The target is a DUF302 domain-containing protein from the Asgard group.

Target sequence: MVDILKKELKMDFDSAVTRVEKIVSEEGFTVMLTKPIDEIFKKKLGLKEYPKYTTILACGAKFAKAAMDVSKDVGLLFPCSFVVYEEGNKIYVSHSSIMKIAPEIGFASYEEMKPVIEMTGKAVHTAWDRL

Starting binder sequence: SDGLTPEEFEAMKKILLPEMDAKYKIVMKLGTDAIQDAIDAGDSKEYIKFLKQMKRNAKILYKRATKRYKKNLMGTKAFKYVLKMFFKIYLILL

This is the structural model for those sequences.
């Protein structure tokens, strides 16, 4: 079964994005790209009223190597993402494990992926507790 | 199984597969446009290569998940989850 982590952040949107970038970076990931999707929708589609939504791409070399040692095809799922968005006047951060997708899509068995799922999950949950 | 009878599962596939194919085509178009925009903007060769790889990876993942779902190798809940992750990844291409 695959699950989503979701938590409210009690701060303004820009501070939330910065904090997620900082905490995720300190917990073994490298932030590769941060994209304000709502601004792109406004610019390219004219959607002036779309709520703030930013995607943060992150990858950890240690986690990537461990996953690829189980199955090279797991690399097709990289990088991980974290999303920060407004909903109902609140700010949320959300994350779904890409490592849990690997057995569902048939790249490896759950048992083969379990150590990698646990290792990356520990890092994400440590970050989640600090957010 | 997702607690569905075989008949319910097949009916769900008939509804969900066309809906996801339509969304897939939109996302692939958005990815193609994003790559062209990066080229036109003079973005680095490394960034353009990254966008192309993300689009290619997403196509492979979508085709594999769809094939597995059609063959009853993946439940409806898991299929929806994989596709949500796929579509979220595509927002990055924008």
């Amino acid at each position: 079964m695959v699950d989503i982590l979701k938590k409210e952040l009690k701060m303004d949107f820009d501070s939330a994005v910065t904090r997620v970038e900082k905490i995720v970076s300190e917990e073994g990931f490298t932030v590769m790209l941060t994209k304000p999707i709502d601004e792109i929708f406004k610019k390219k589609l004219g959607l002036k009223e779309y709520p703030k939504y930013t995607t943060i791409l992150a990858c950890g070399a240690k986690f990537a190597k461990a996953a690829m040692d189980v199955s090279k095809d797991v690399g097709l799922l990289f990088p991980c993402s974290f999303v920060v968005y407004e909903e109902g006047n609140k700010i949320y951060v959300s994350h779904s494990s890409i490592m849990k997708i690997a057995p569902e899509i048939g790249f490896a068995s759950y048992e083969e992926m379990k150590p990698v799922i646990e290792m990356t999950g520990k890092a994400v949950h440590t970050a989640w507790d600090r957010l | 199984s997702d607690g569905l009878t075989p008949e319910e599962f097949e009916a769900m596939k008939k509804i969900l597969l066309p809906e996801m194919d339509a969304k897939y085509k939109i996302v692939m178009k958005l990815g193609t446009d994003a790559i062209q925009d990066a080229i036109d903007a003079g973005d680095s060769k490394e960034y353009i290569k990254f966008l192309k790889q993300m689009k290619r990876n997403a196509k492979i993942l979508y085709k594999r998940a769809t094939k597995r779902y059609k063959k009853n190798l993946m439940g409806t809940k898991a299929f929806k989850y994989v596709l949500k992750m796929f579509f979220k990844i595509y927002l990055i291409l924008l």

All structures and binding outcomes described here are computational predictions, not measurements.

## Design 1: Met85Gln

Relative to the starting binder, which serves as the first template, Met85Gln is predicted to bind about the same. In binder helix 3, methionine lies against target Ser96, Ile98 and Ile101. Glutamine keeps only Ile101 but adds a hydrogen bond to the target Leu77 backbone, which may offset the lost packing.

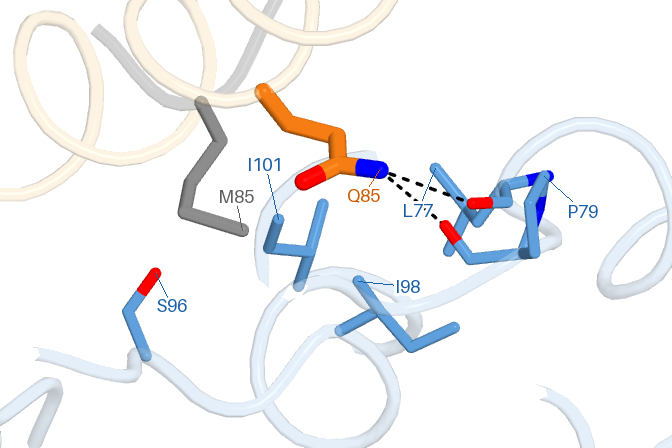
Met85Gln near target Leu77, Ser96, Ile98 and Ile101, with the old side chain gray, the new one orange and target residues blue. The close-ups each come from a single predicted structure, whose polar contacts are dashed; the description keeps to bonds found in a majority of the models.

## Design 2: Tyr81Glu

The Tyr81Glu variant is predicted to be about as good a binder as the template. This helix 3 tyrosine contacts target Val2, Ser96 and Ile101 and hydrogen-bonds to the Asp3 backbone. Glutamate retains only Val2, suggesting that the other interactions contribute little.

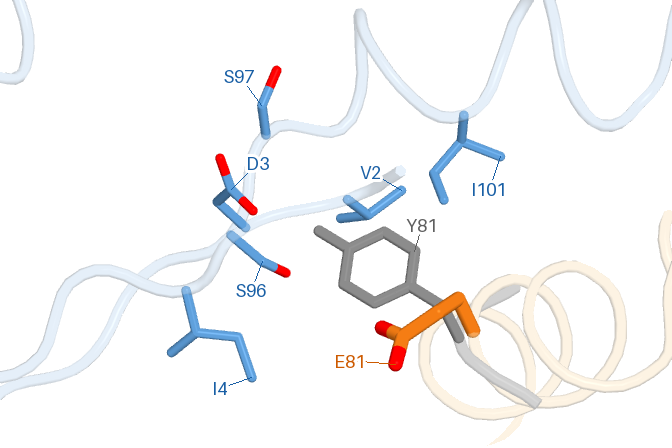
Tyr81Glu with target Val2, Asp3, Ser96 and Ile101.

## Design 3: Leu61Phe

Leu61Phe is predicted to make the design a far poorer binder than the template. From helix 2, leucine nestles among target Leu76, Leu77, Ile105 and Phe107. The variant cannot be placed reliably on the target, possibly because the larger, rigid ring does not fit this hydrophobic patch.

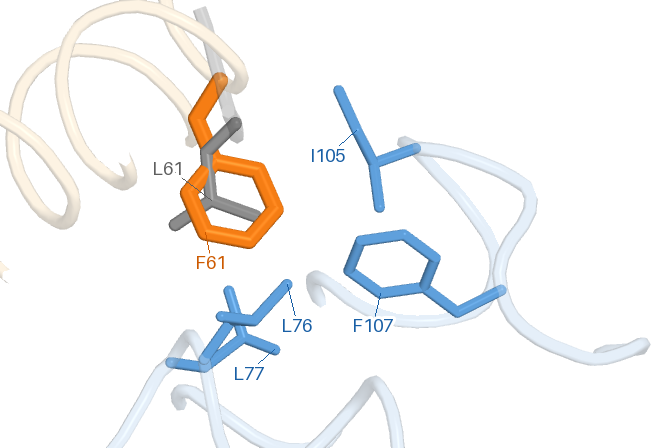
Leu61Phe with target Leu76, Leu77, Ile105 and Phe107.

## Design 4: Lys84Met

According to the prediction, Lys84Met makes the binder better at holding the target. The helix 3 lysine has no stable target contact, and methionine only grazes target Ile101. Elsewhere, binder Phe50 gains packing against target Met32 and Pro79, and binder Ala78 against target Ile105, so the benefit may come indirectly from better seating of the helices. The mutation enters the template.

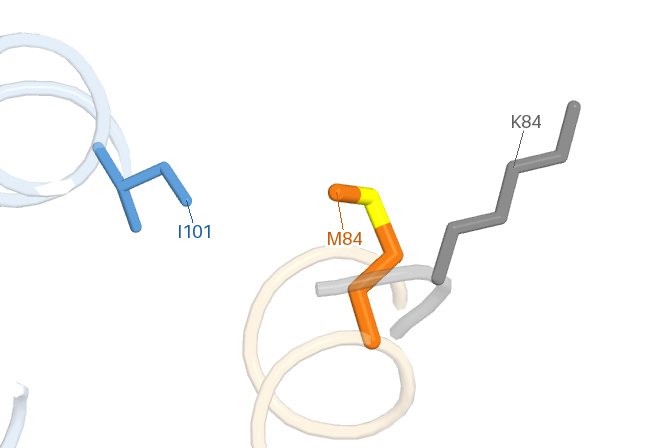
Lys84Met beside target Ile101.

## Design 5: Phe87His

With Phe87His, the binder is expected to hold the target more firmly. Neither side chain at this helix 3 position makes a persistent target contact, so local contacts do not explain the gain. Binder Tyr81 and Met85 now reach target Ile101, and binder Lys88 reaches target Ser81, perhaps through a small adjustment of the helix. Phe87His joins Lys84Met in the template.

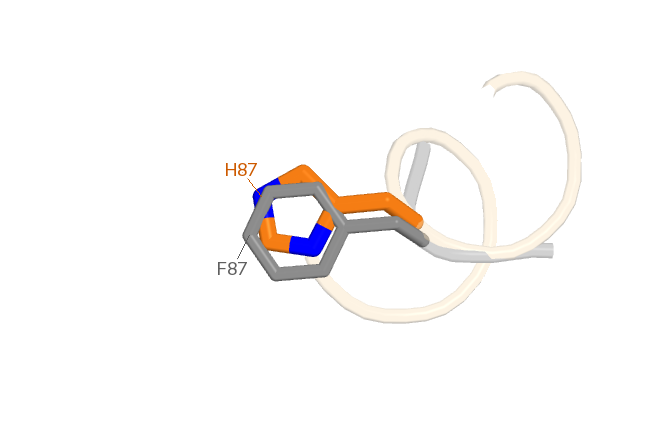
Phe87His, with no target residue near enough to be drawn.

## Design 6: Met85Glu

Compared with the template, Met85Glu is expected to bind about equally well. Both side chains rest against target Leu77 and Ile101. The methylene groups of glutamate may supply enough nonpolar surface to stand in for methionine despite the added charge. The template keeps Met85.

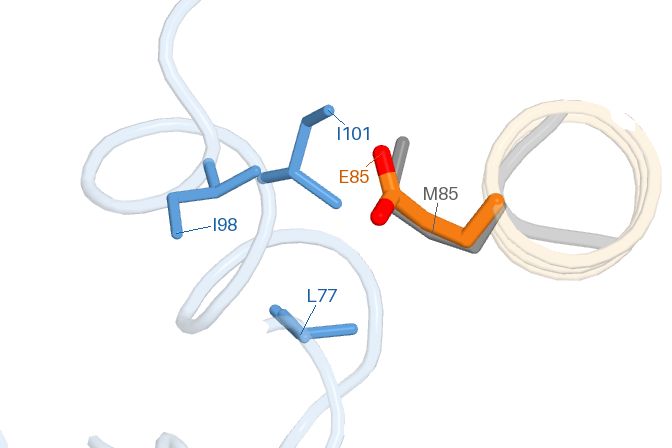
Met85Glu with target Leu77, Ile98 and Ile101.

## Design 7: Ile60Tyr

The Ile60Tyr variant is modelled as roughly matching the template in binding. In helix 2, tyrosine preserves isoleucine's contact with target Leu76 and adds a hydrogen bond to target Asp73. Binder Arg64 loses its salt bridge to that aspartate and bonds instead to the backbone of target Ile105 and Gly106, while binder Leu61 gains target Leu77. These exchanges appear to cancel, and Ile60 stays.

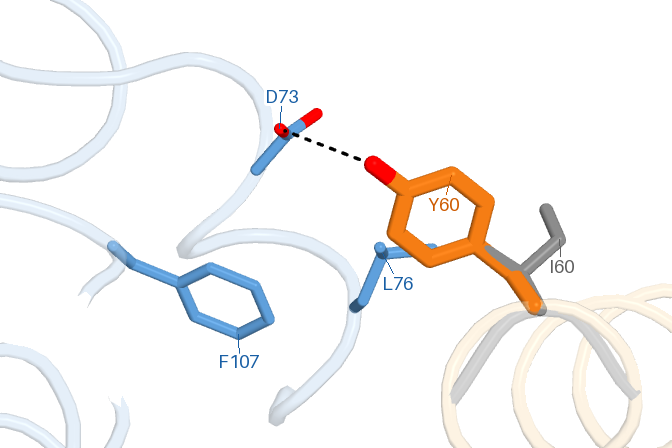
Ile60Tyr with target Asp73, Leu76 and Phe107.

## Design 8: Tyr47Phe/Met85Tyr

Relative to the template, Tyr47Phe/Met85Tyr gives a much poorer predicted binder. Position 47 in helix 2 loses its marginal contact with target Leu33. Tyrosine at 85 keeps target Leu77 and hydrogen-bonds to the Leu76 backbone, but leaves Ile101.

Although binder Leu91 gains target Phe41, binder Met54 separates from target Pro79, and binder Lys88 loses its hydrogen bond to the target Leu77 backbone and its contact with Ser81. The new ring at 85 may displace its neighbors, but the effects of the two mutations cannot be separated.

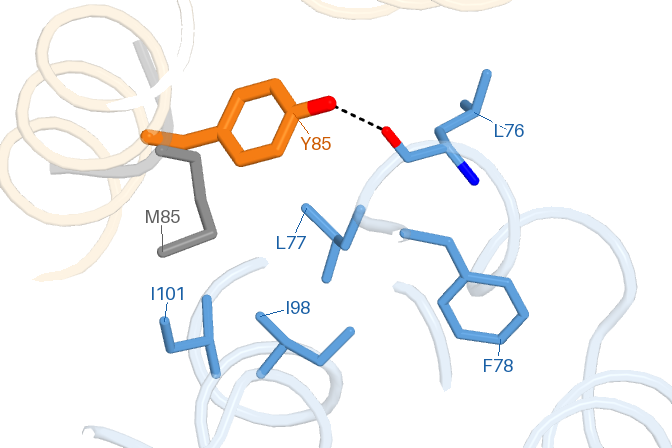
Met85Tyr with target Leu76, Leu77, Phe78 and Ile101.

## Design 9: Leu94Ile

In the prediction, Leu94Ile makes the binder worse at holding the target. At the binder's C-terminus, either residue contacts target Ile37, Ile40 and Phe41 and forms a backbone hydrogen bond with target Lys44, so these contacts do not explain the decline. The cost may lie farther away, where binder Met85 loses target Ile101 and binder Lys88 loses target Ser81.

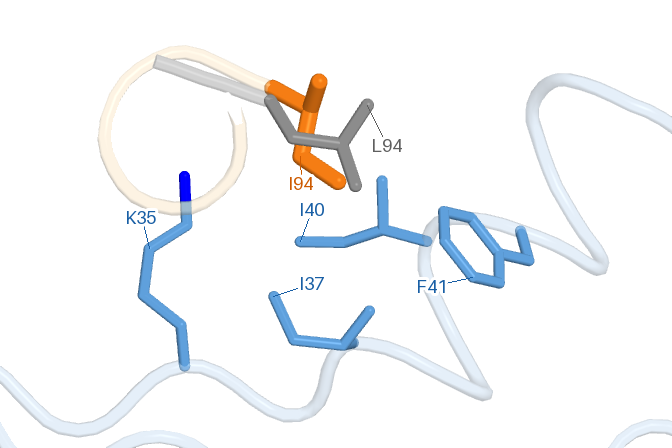
Leu94Ile with target Lys35, Ile37, Ile40 and Phe41.

## Design 10: Met85Ile

With Met85Ile, the binder is computed to hold the target about as firmly as the template does. Isoleucine meets target Leu77 and Ile101 just as methionine does, suggesting that a shorter, branched side chain covers this nonpolar surface adequately. The mutation is not carried forward.

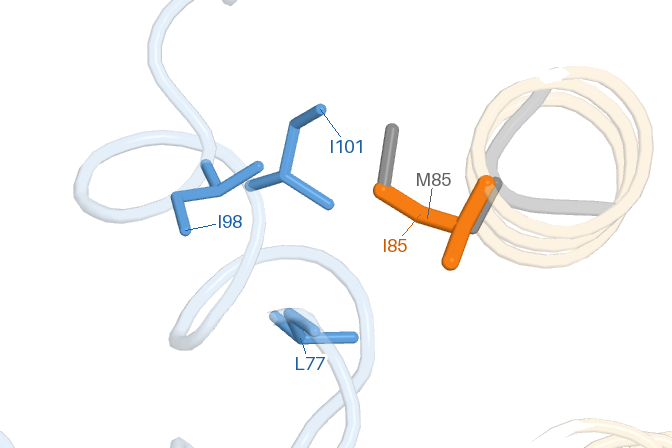
Met85Ile with target Leu77, Ile98 and Ile101.

## Design 11: Arg64Lys/Tyr81Leu

Relative to the template, Arg64Lys/Tyr81Leu is predicted to bind much the same. In helix 2, lysine preserves the salt bridge to target Asp73 while trading target Phe107 for Leu76. Leucine at 81 keeps target Glu104 and exchanges Val2 and Ile101 for Ile105. Binder Arg68 picks up target Phe107, and binder Lys88 loses target Ser81. Conserved charge and redistributed packing plausibly account for the tie, and neither mutation is kept.

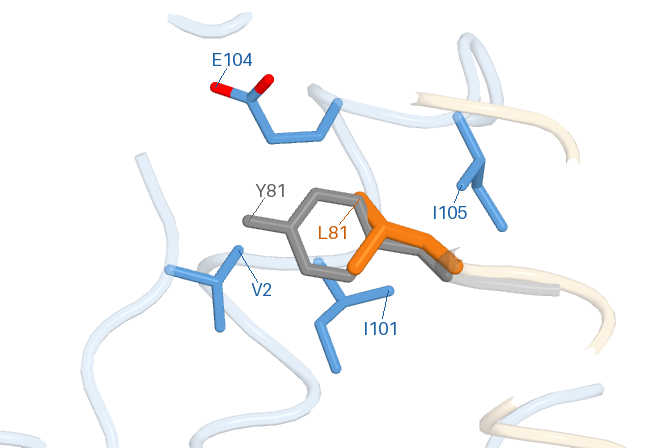
The Tyr81Leu mutation of the pair, with target Val2, Ile101, Glu104 and Ile105.

## Design 12: Phe50Ile

The Phe50Ile variant is predicted to be a far worse binder than the template. The helix 2 phenylalanine spans target Met32 and Pro79, whereas isoleucine reaches only Met32. New contacts from binder Arg64 to the target Gly106 backbone and from binder Met74 to target Ile105 do not compensate. The broad ring probably fills this part of the interface better than a short, branched side chain.

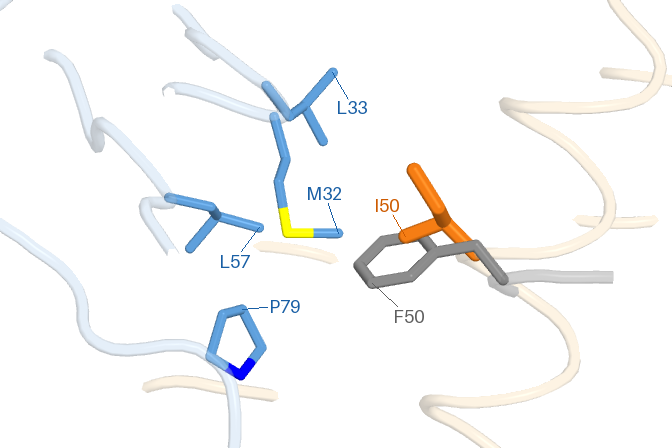
Phe50Ile with target Met32, Leu33, Leu57 and Pro79.

## Design 13: Tyr81Leu

On its own, Tyr81Leu yields a binder computed to be roughly equivalent to the template. Leucine retains tyrosine's contacts with target Val2, Ile101 and Glu104 and adds Ile105. As with glutamate earlier, the aromatic ring seems dispensable here. The template is unchanged.

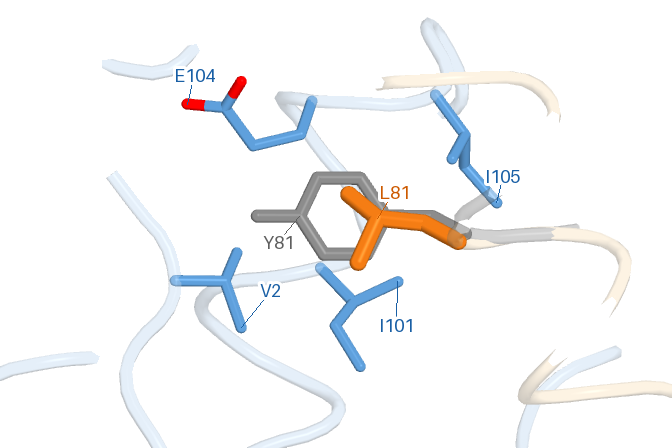
Tyr81Leu with target Val2, Ile101, Glu104 and Ile105.

## Design 14: Leu94Pro

According to the prediction, Leu94Pro makes the binder far worse at holding the target. Proline gives up leucine's packing against target Ile37, Ile40 and Phe41 and its backbone hydrogen bond to target Lys44. The binder shifts, and despite some new contacts, its Phe50, Arg64 and Tyr81 lose target Pro79, Asp73 and Glu104, respectively. Proline's short reach and constrained backbone probably release a terminal anchor.

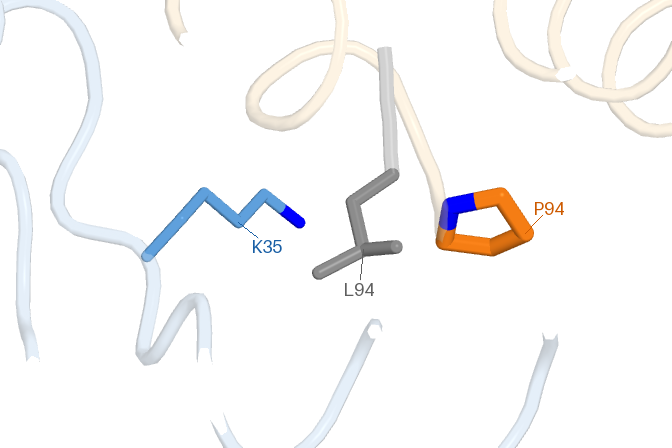
Leu94Pro near target Lys35, with the old binder superimposed on the new pose.

## Design 15: Tyr81Ala/Lys88Gly

With Tyr81Ala/Lys88Gly, the binder is expected to hold the target much less firmly, and no reliable bound arrangement emerges. In the template, Tyr81 contacts target Val2, Ile101 and Glu104, while Lys88 hydrogen-bonds to the backbone of target Leu77 and Pro79 and touches Ser81. Glycine removes that side chain and may also destabilize helix 3. The tolerance of position 81 points toward Lys88Gly as the larger cost, but neither mutation is tested alone.

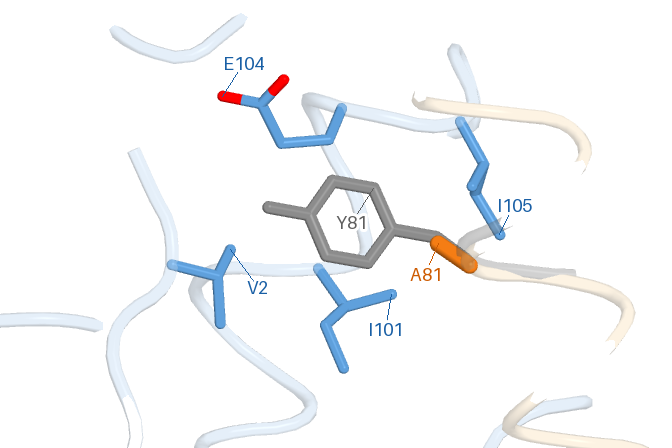
Tyr81Ala with target Val2, Ile101, Glu104 and Ile105, the variant superimposed on the earlier design's pose.

## Design 16: Phe86Ile/Leu91Tyr

Relative to the template, Phe86Ile/Leu91Tyr is predicted to bind better. Both positions lie in helix 3, and 86 has no lasting target contact before or after. Tyrosine at 91 keeps target Ile37, gives up a backbone hydrogen bond to target Lys35 and gains target Tyr53. Binder Lys88 exchanges target Ser81 for Leu57, and binder Ile92 replaces Phe50 against target Pro79.

Aromatic packing against target Tyr53 is a plausible source of the gain, although neither mutation can be credited separately. Both enter the template.

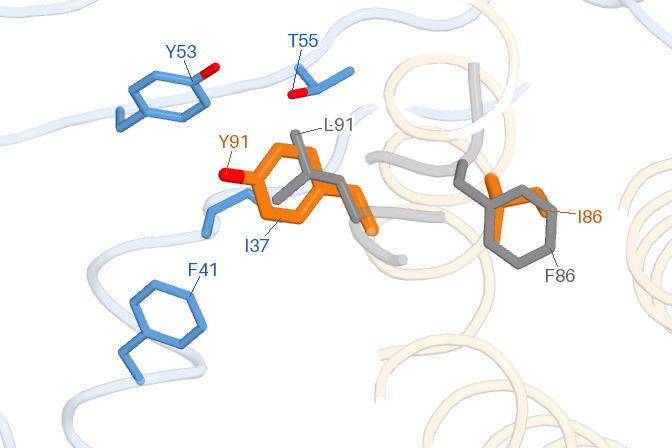
Leu91Tyr and Phe86Ile with target Ile37, Phe41, Tyr53 and Thr55.

## Design 17: Leu94Val

The Leu94Val variant is predicted to bind about as well as the template. Valine keeps leucine's backbone hydrogen bond to target Lys35 and its contact with Ile40, but loses Ile37 and Phe41. Binder Tyr90 now meets target Phe41, which may make up for the smaller side chain. Leu94 is retained.

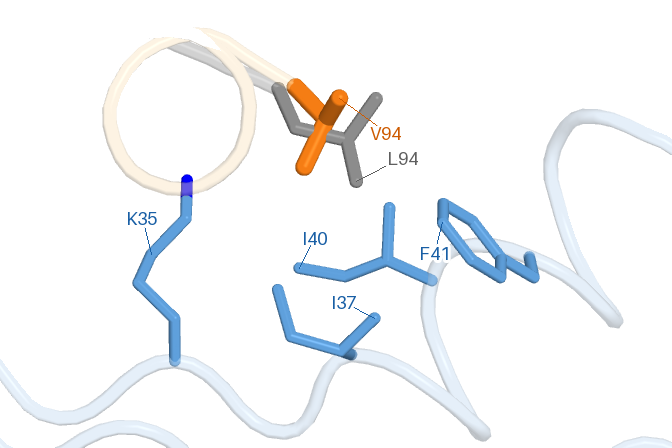
Leu94Val with target Lys35, Ile37, Ile40 and Phe41.

## Best design and interface preferences

Design 16, carrying Lys84Met/Phe86Ile/Phe87His/Leu91Tyr, ranks best overall and is predicted to bind far better than the starting binder.

Final binder sequence: SDGLTPEEFEAMKKILLPEMDAKYKIVMKLGTDAIQDAIDAGDSKEYIKFLKQMKRNAKILYKRATKRYKKNLMGTKAFKYVLMMIHKIYYILL

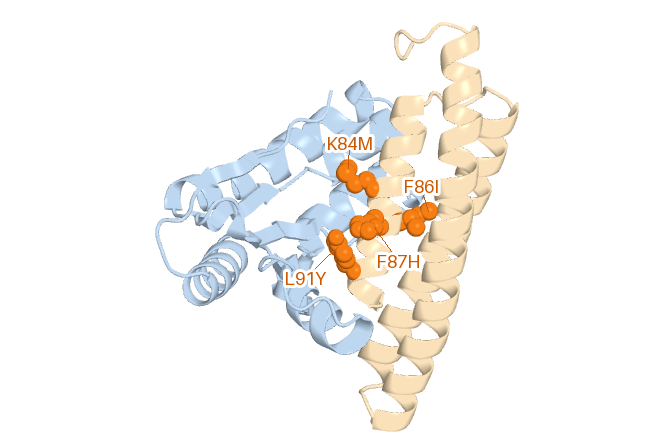
The final complex, with the target pale blue, the binder pale orange and side chains that differ from the start as orange spheres.

The predictions favor a largely hydrophobic face on binder helices 2 and 3, with closely matched side-chain shapes. In helix 2, they favor phenylalanine at 50 against target Met32 and leucine at 61 against target Leu76 and Phe107. Near the C-terminus, they favor tyrosine at 91, tested only alongside Ile86, against target Ile37 and Tyr53. Leucine at 94 covers target Ile37, Ile40 and Phe41, although valine serves comparably in the final background.

Among polar contacts, the best model keeps binder Lys88 bonded to the backbone of target Leu77 and Pro79, and a positive charge at binder 64 facing target Asp73. Binder Met84 and His87 are also favored despite little or no direct contact. Binder positions 60, 81 and 85 accept substitutions without a predicted gain.

The predictions argue against phenylalanine at binder position 61, isoleucine at 50, and proline or, less strongly, isoleucine at 94. They also disfavor Tyr47Phe/Met85Tyr and Tyr81Ala/Lys88Gly, both of which disrupt hydrogen bonding between binder Lys88 and the target backbone.